The target is an IPExxxVDY family protein from a Flavobacteriaceae bacterium.

Target sequence: MPVLTLEMPADYALVGIHSSEEDYRLAFLFNQVLKASFVLSKTSLDFKNKTVQFPIFEWENEADYCCQYLIGNKQITNTEQSDGYDLFSGNINTINYLIPEKKKIDFFLKIEGDICDKDLNDFVARINQIPQVVSAYLIDTNTIKSTKNLIF

Starting minibinder sequence: SARDFSELELKFLRGLLKDLAKENPEIAEEADLDDDDSIAETFERYADELDLDEELRQFRRMLAQ

Modelled complex:
């Protein structure tokens, strides 16, 4: 018999999103369709001595006492290598993941605040109605090992 | 003119026109989405008809805030 998991409450809800859009385009679509107010945050998530930066689009929804953050899971860095072999510029492209164990997820939507399960599920359903979104679903945060990368 | 738009704005317009081309065959046939001048010209041609100026304005506000 499967055991209903007693999940420890997270301080936030996490939505995984599959979409081929760029982060700024997805944020724009959310603002149009969901009547959200995402803006490019002055703060980014920085890694590897700030050589890898993940932009954050944020929506401080004061009316519903919640904050939402849209972040891409993948950042590609180009490192030029000029040592030794120099045939065609020596560029190396490295794919960096915010949550490496979830490489197939394109974007995360982190939702902080006092939102009930019904409203959260309704919101995810509205996201799934956006044509440019292939799928969106709630992530069980207990399945993520890299949770420290989502503290910001 | 492509000179009237930043690089990021041209990328936004490219995505917008790509979506519009799915429902507007004339855009699909006329626009060269790999050419920034064609992107700008196509946007300017259809901006009033499809109210695209407001979408660009909202995009600019999202990035400036």
């Amino acid at each position: 018999m499967p055991v209903l998991t007693l999940e420890m409450p997270a301080d936030y809800a996490l939505v995984g999103i599959h979409s081929s859009e760029e982060d700024y385009r997805l944020a724009f679509l959310f603002n149009q369709v969901l009547k959200a107010s995402f803006v490019l945050s002055k703060t980014s998530l920085d890694f590897k001595n700030k050589t890898v930066q993940f932009p954050i689009f944020e929506w401080e929804n004061e009316a519903d006492y919640c904050c939402q953050y849209l972040i891409g899971n993948k950042q590609i860095t180009n490192t030029e290598q000029s040592d030794g072999y120099d045939l065609f510029s020596g560029n190396i492209n490295t794919i960096n993941y915010l949550i490496p164990e979830k490489k197939k997820i394109d974007f995360f939507l982190k939702i902080e605040g006092d939102i009930c399960d019904k409203d959260l599920n309704d919101f995810v359903a509205r996201i799934n109605q956006i044509p440019q979104v292939v799928s969106a679903y709630l992530i069980d945060t207990n399945t993520i090992k890299s949770t420290k990368n989502l503290i910001f | 003119s492509a000179r009237d738009f930043s690089e990021l704005e041209l990328k936004f317009l490219r995505g917008l026109l790509k979506d519009l081309a799915k429902e507007n065959p004339e855009i699909a046939e006329e626009a060269d989405l790999d050419d920034d001048d064609s992107i700008a010209e196509t946007f300017e041609r259809y901006a009033d008809e499809l109210d695209l100026d407001e979408e660009l304005r909202q995009f600019r506000r999202m990035l400036a805030q």

All structures and changes in binding described here are computed predictions, and none has been confirmed by measurement.

## Mutant 1: E55S

E55, in the binder's fourth helix, packs against the target's F28. Claim: the E55S mutant and the starting design bind about equally. True or false?

Prediction: False; the mutant binds far better. S55 only grazes F28, so the gain probably comes from removing a long, charged side chain from beside an aromatic ring. E55S is carried forward.

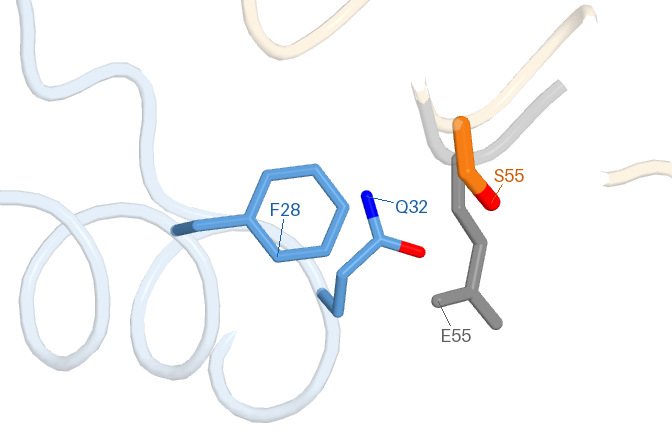
E55S near the target's F28 and Q32, with the old side chain in gray, the new one in orange and target residues in blue. Each close-up shows one of several predicted models, with close polar atoms joined by dashes; only those that persist from model to model count as bonds in the text.

## Mutant 2: K11Y

K11, in the binder's first helix, makes only glancing contact with the target's Y24. Is binding preserved, improved or reduced following K11Y?

Prediction: Greatly reduced. The mutant has no reliable bound arrangement, so there are no new contacts to interpret. The ring's bulk or the lost positive charge could be responsible. K11 stays.

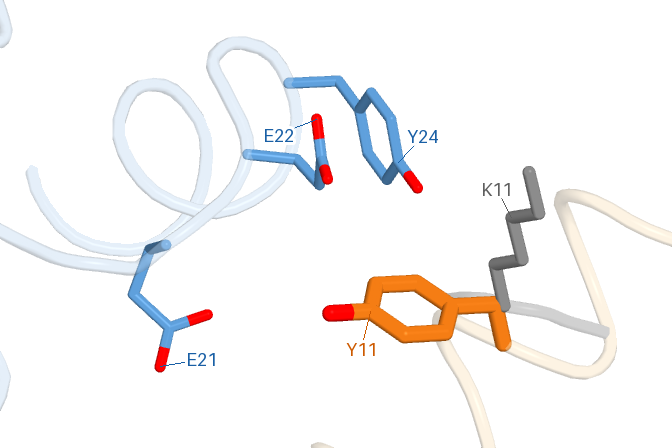
K11Y with the target's E21, E22 and Y24.

## Mutant 3: L63M

L63, in the binder's fourth helix, rests on the target's strand residues L40 and F57. Would L63M make the binder bind any differently from the best design so far?

Prediction: Yes, more strongly. M63 keeps F57 and exchanges L40 for Y24. Methionine is still hydrophobic but is longer and unbranched, which may let it fit against both aromatic rings. L63M is kept alongside E55S.

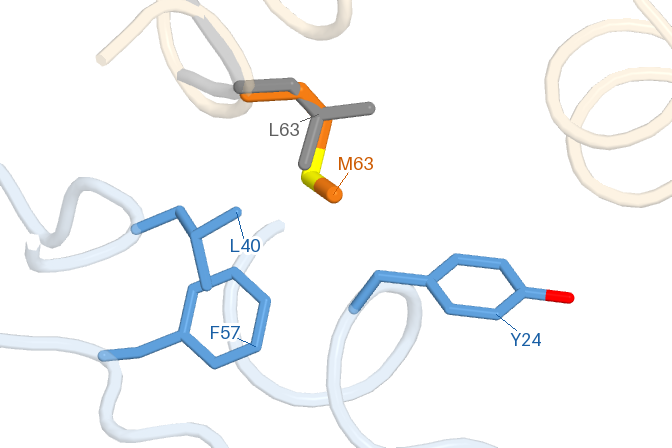
L63M with the target's Y24, L40 and F57.

## Mutant 4: L16F

L16, in the binder's first helix, just brushes the target's R25. True or false: L16F would cost the binder some of its binding.

Prediction: True, binding is lost. F16 does pack against the target's F28, but an added contact need not be a net gain. The rigid ring may fit awkwardly here, and it has no polar group to hydrogen-bond with R25. The change is discarded.

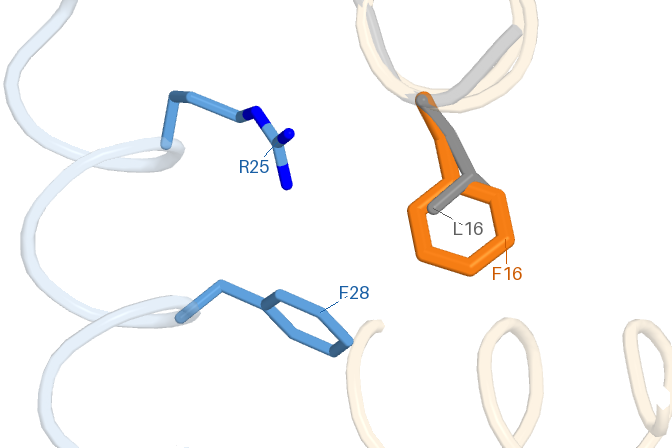
L16F with the target's R25 and F28.

## Mutant 5: F59Q

F59, in the binder's fourth helix, lies against the target's Y24 and F28. Would leaving F59Q out of the panel mean missing a better binder?

Prediction: No; binding declines steeply. The mutant cannot be placed on the target with confidence. A polar amide is probably a poor substitute for a hydrophobic ring on this aromatic surface. F59 stays.

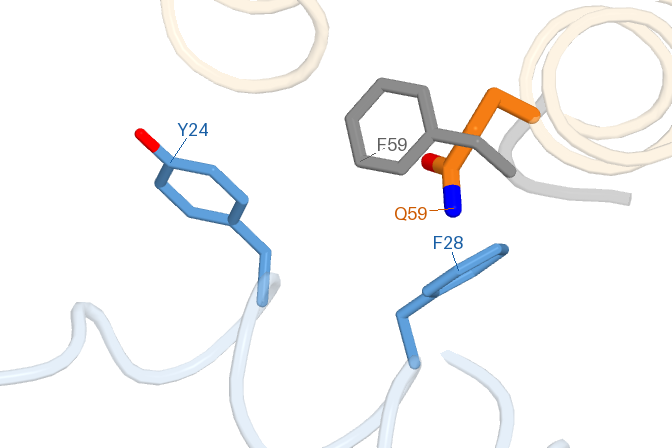
F59Q laid onto the earlier design's pose, with the target's Y24 and F28.

## Mutant 6: A64T

A64, in the binder's C-terminal tail, has no lasting contact with the target. Does the A64T mutant lose affinity?

Prediction: No, affinity is about the same. T64 makes no consistent contact either, which likely explains why the extra bulk and hydroxyl matter so little. The change is not kept.

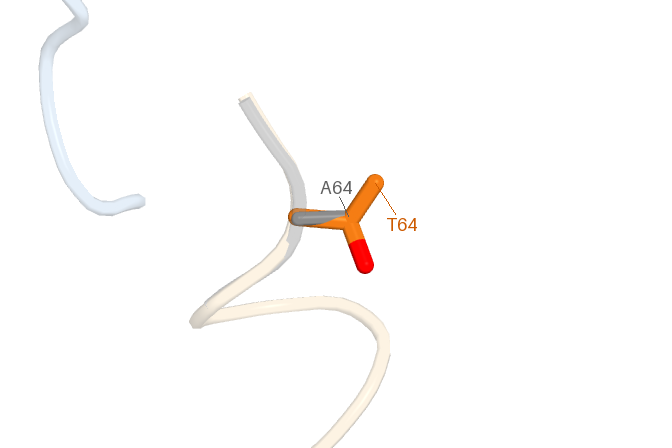
A64T, with no target residue close enough to be drawn.

## Mutant 7: F59S

Serine now replaces the binder's F59, the ring that meets the target's Y24 and F28. Claim: the F59S mutant and the best design so far bind about equally. True or false?

Prediction: False; the mutant binds far worse. Again, no dependable complex emerges. Polar side chains of two different sizes fare similarly, suggesting that this position needs hydrophobic bulk. F59 is retained.

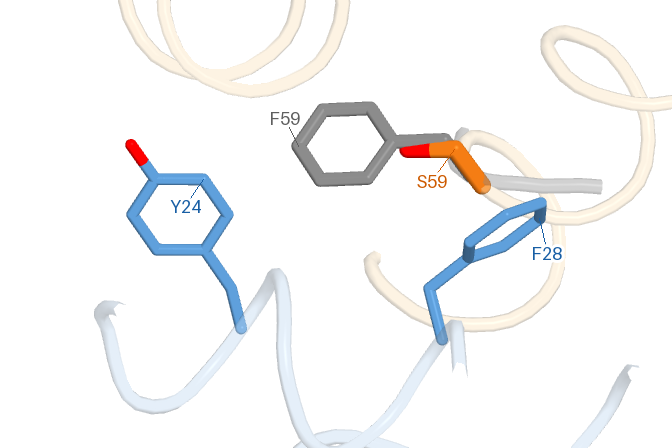
F59S with the target's Y24 and F28.

## Mutant 8: K11Y

K11Y returns, this time on the binder carrying E55S+L63M, where K11 still only skims the target's Y24. In this setting, is binding preserved, improved or reduced?

Prediction: Sharply reduced. This time there is a bound structure to inspect, and Y11 engages Y24 no more than lysine does. Elsewhere, the binder's F12 gains contact with the target's R25, while the binder's F59 loses the target's F28. Tyrosine may shift the binder without adding useful packing, though these contacts do not explain so large a drop. K11 stays.

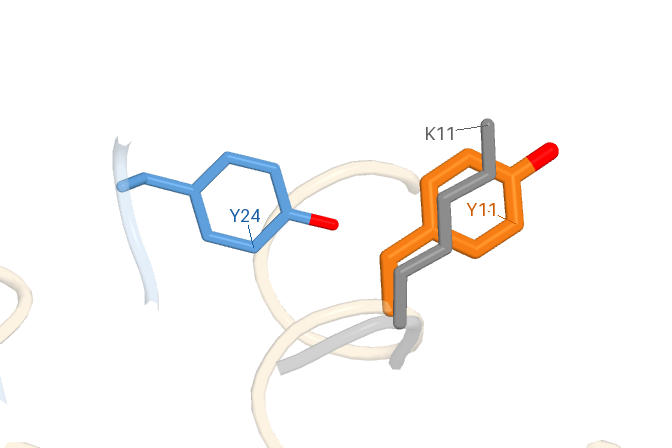
K11Y beside the target's Y24.

## Mutant 9: Q65N

Q65, the binder's last residue, leans on the target's K42 in the best design so far. Would Q65N leave it binding any differently?

Prediction: No, essentially no differently. N65 hydrogen-bonds to the backbone of the target's L40 and S41 and packs against L40 and K42. Such bonds at an exposed chain end may do little more than replace bonds to water. Q65 remains.

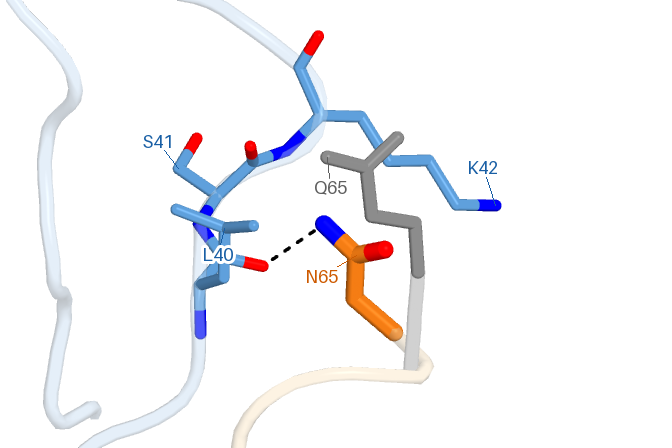
Q65N with the target's L40, S41 and K42.

## Mutant 10: L8K

L8, in the binder's first helix, sits against the target's Y24. True or false: L8K would weaken binding.

Prediction: True, binding weakens. K8 still packs against Y24, but the binder's F59 loses contact with the target's F28. Lysine's hydrocarbon stem can lie on a ring, yet its charged tip probably suits this spot less well than a fully nonpolar leucine. L8 stays.

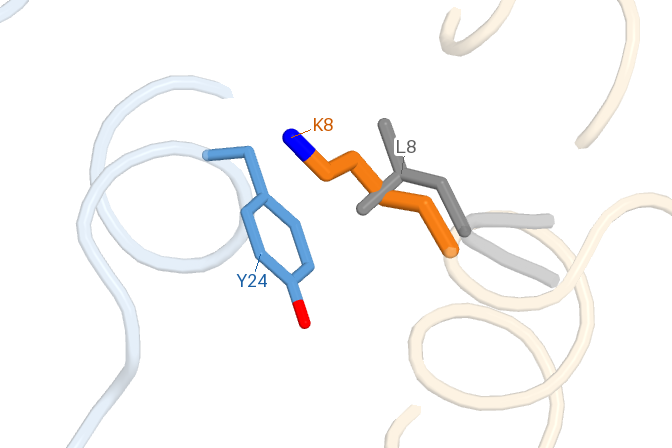
L8K beside the target's Y24.

## Mutant 11: M62E

M62, in the binder's fourth helix, nestles among the target's Y24, A27, F28 and F57, and its backbone hydrogen-bonds to the backbone of the target's L40. Would skipping M62E mean overlooking a better binder?

Prediction: No; binding falls off severely. The mutant has no well-defined position on the target. Glutamate is close to methionine in size, so the likely problem is the cost of burying a negative charge in a hydrophobic pocket. M62 stays.

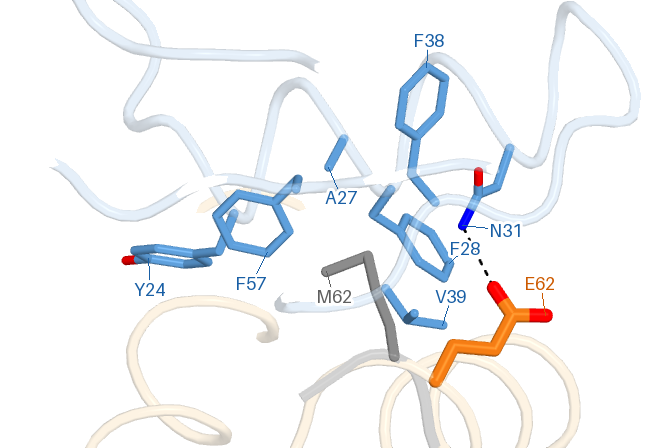
M62E with nearby target residues, including Y24, A27, F28 and F57.

## Mutant 12: L16Q

The binder's L16 has only its light contact with the target's R25. Does the L16Q mutant lose affinity?

Prediction: No, it gains affinity. Q16 hydrogen-bonds to R25 and packs against the target's F28. The binder's F12 also picks up R25, while its F59 gives up F28, so losing that contact is not always costly. Glutamine seems to suit this mixed surface, offering an amide to the arginine and a flexible stem to the ring. L16Q is carried forward with E55S+L63M.

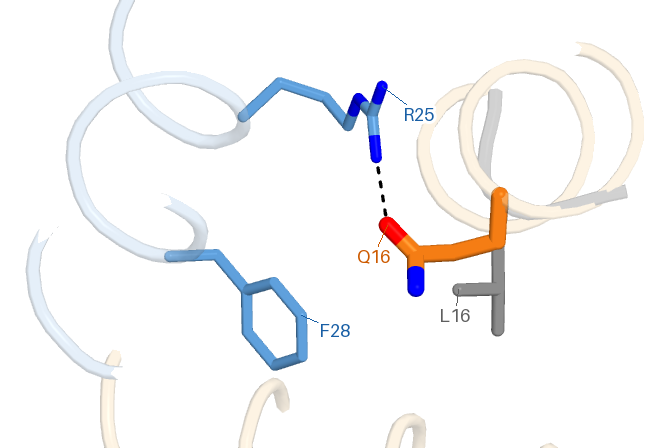
L16Q with the target's R25 and F28.

## Mutant 13: D37E

D37, in the binder's third helix, has no persistent contact with the target. Claim: the D37E mutant and the best design so far bind about equally. True or false?

Prediction: True, about equally. E37 keeps the charge and also stays clear of the interface, so the extra length probably has nothing to act on. The change is not adopted.

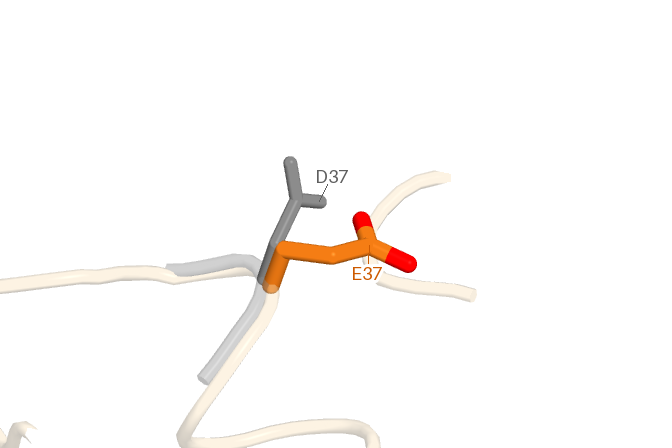
D37E, with no target residue near enough to be shown.

## Mutant 14: M62F

The binder's M62 occupies the pocket lined by the target's Y24, A27, F28 and F57. Is binding preserved, improved or reduced following M62F?

Prediction: Heavily reduced. No trustworthy bound structure is found. Hydrophobicity alone appears insufficient, and the pocket may be too tight for a broad, rigid ring. M62 is retained.

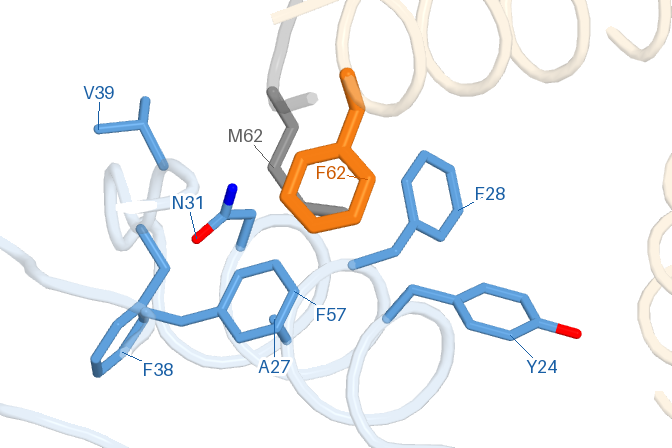
M62F among target residues including Y24, A27, F28 and F57.

## Mutant 15: Q16D

The binder's Q16 hydrogen-bonds to the target's R25 and rests on its F28. Would Q16D alter binding relative to the best design so far?

Prediction: Yes, the mutant binds more weakly. D16 forms a salt bridge with R25 but no longer packs against F28, and the charge pair apparently does not make up the difference. Of the residues tried here, only glutamine both bonds to the arginine and covers the ring, which may explain its advantage. Q16 stays.

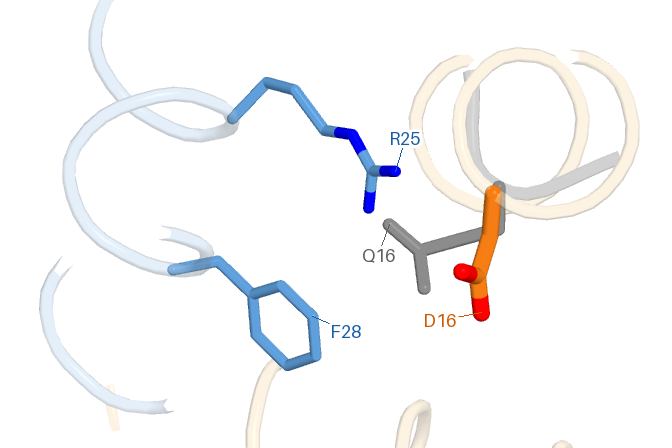
Q16D with the target's R25 and F28.

## Mutant 16: R3A

R3, near the binder's N-terminus, makes no regular contact with the target. True or false: R3A would cost the binder some affinity.

Prediction: False; binding is about unchanged. A3 does not engage the target either, suggesting that the arginine's length and charge contribute little. The change is not carried forward.

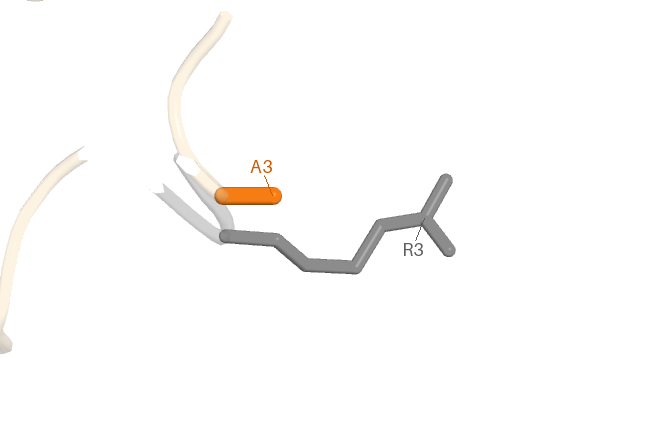
R3A, with no target residue within drawing range.

## Mutant 17: M62I

Isoleucine now replaces the binder's M62, which contacts the target's Y24, A27, F28 and F57 and shares a backbone hydrogen bond with its L40. Would passing over M62I mean missing a better binder?

Prediction: No, it binds about the same. I62 loses Y24 but keeps A27, F28, F57 and the backbone bond. Meanwhile the binder's F12 gains Y24 and its Q58 gains F28, perhaps compensating. Together with the glutamate and phenylalanine results, this suggests that the pocket accepts medium-sized nonpolar side chains. M62 remains.

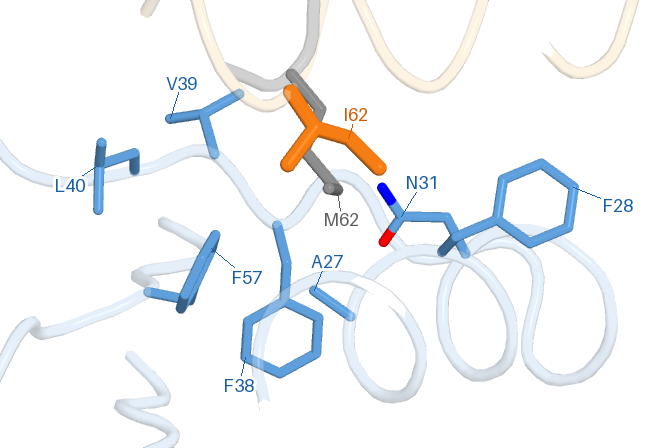
M62I with nearby target residues, including A27, F28, L40 and F57.

## The resulting design

The best design overall carries L16Q+E55S+L63M. It is predicted to bind far better than the starting design, and its interface is modelled with confidence.

Final sequence: SARDFSELELKFLRGQLKDLAKENPEIAEEADLDDDDSIAETFERYADELDLDESLRQFRRMMAQ

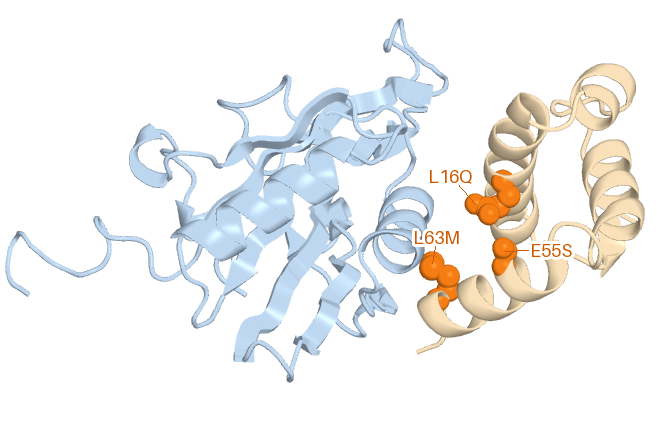
The final complex, with the target in pale blue, the binder in pale orange and the side chains that differ from the start as orange spheres.

## What this target wants

The predictions favor a binder that covers the hydrophobic surface formed by the target's Y24, A27, F28 and F57. On the binder's fourth helix, that means phenylalanine rather than a polar residue at 59, and methionine or isoleucine at 62, where both glutamate and phenylalanine are heavily disfavored. Methionine is preferred to leucine at 63, and a small, neutral serine is much preferred to glutamate at 55.

On the binder's first helix, the predictions favor leucine over lysine at 8, lysine over tyrosine at 11, and glutamine at 16, where it can engage both R25 and F28 of the target. The binder's F12 also packs against that pair, its D19 bonds to the target's R25 and Q132 despite lying near the like-charged E21, and its Q58 hydrogen-bonds to the target's Q32. These positions are never varied, so their preferences remain open.

The changes tried at binder positions 3, 37, 64 and 65 make little predicted difference. The predictions argue against placing charge on the target's hydrophobic surface, adding aromatic bulk at 11, 16 or 62, and assuming that a new contact or salt bridge will by itself improve a design.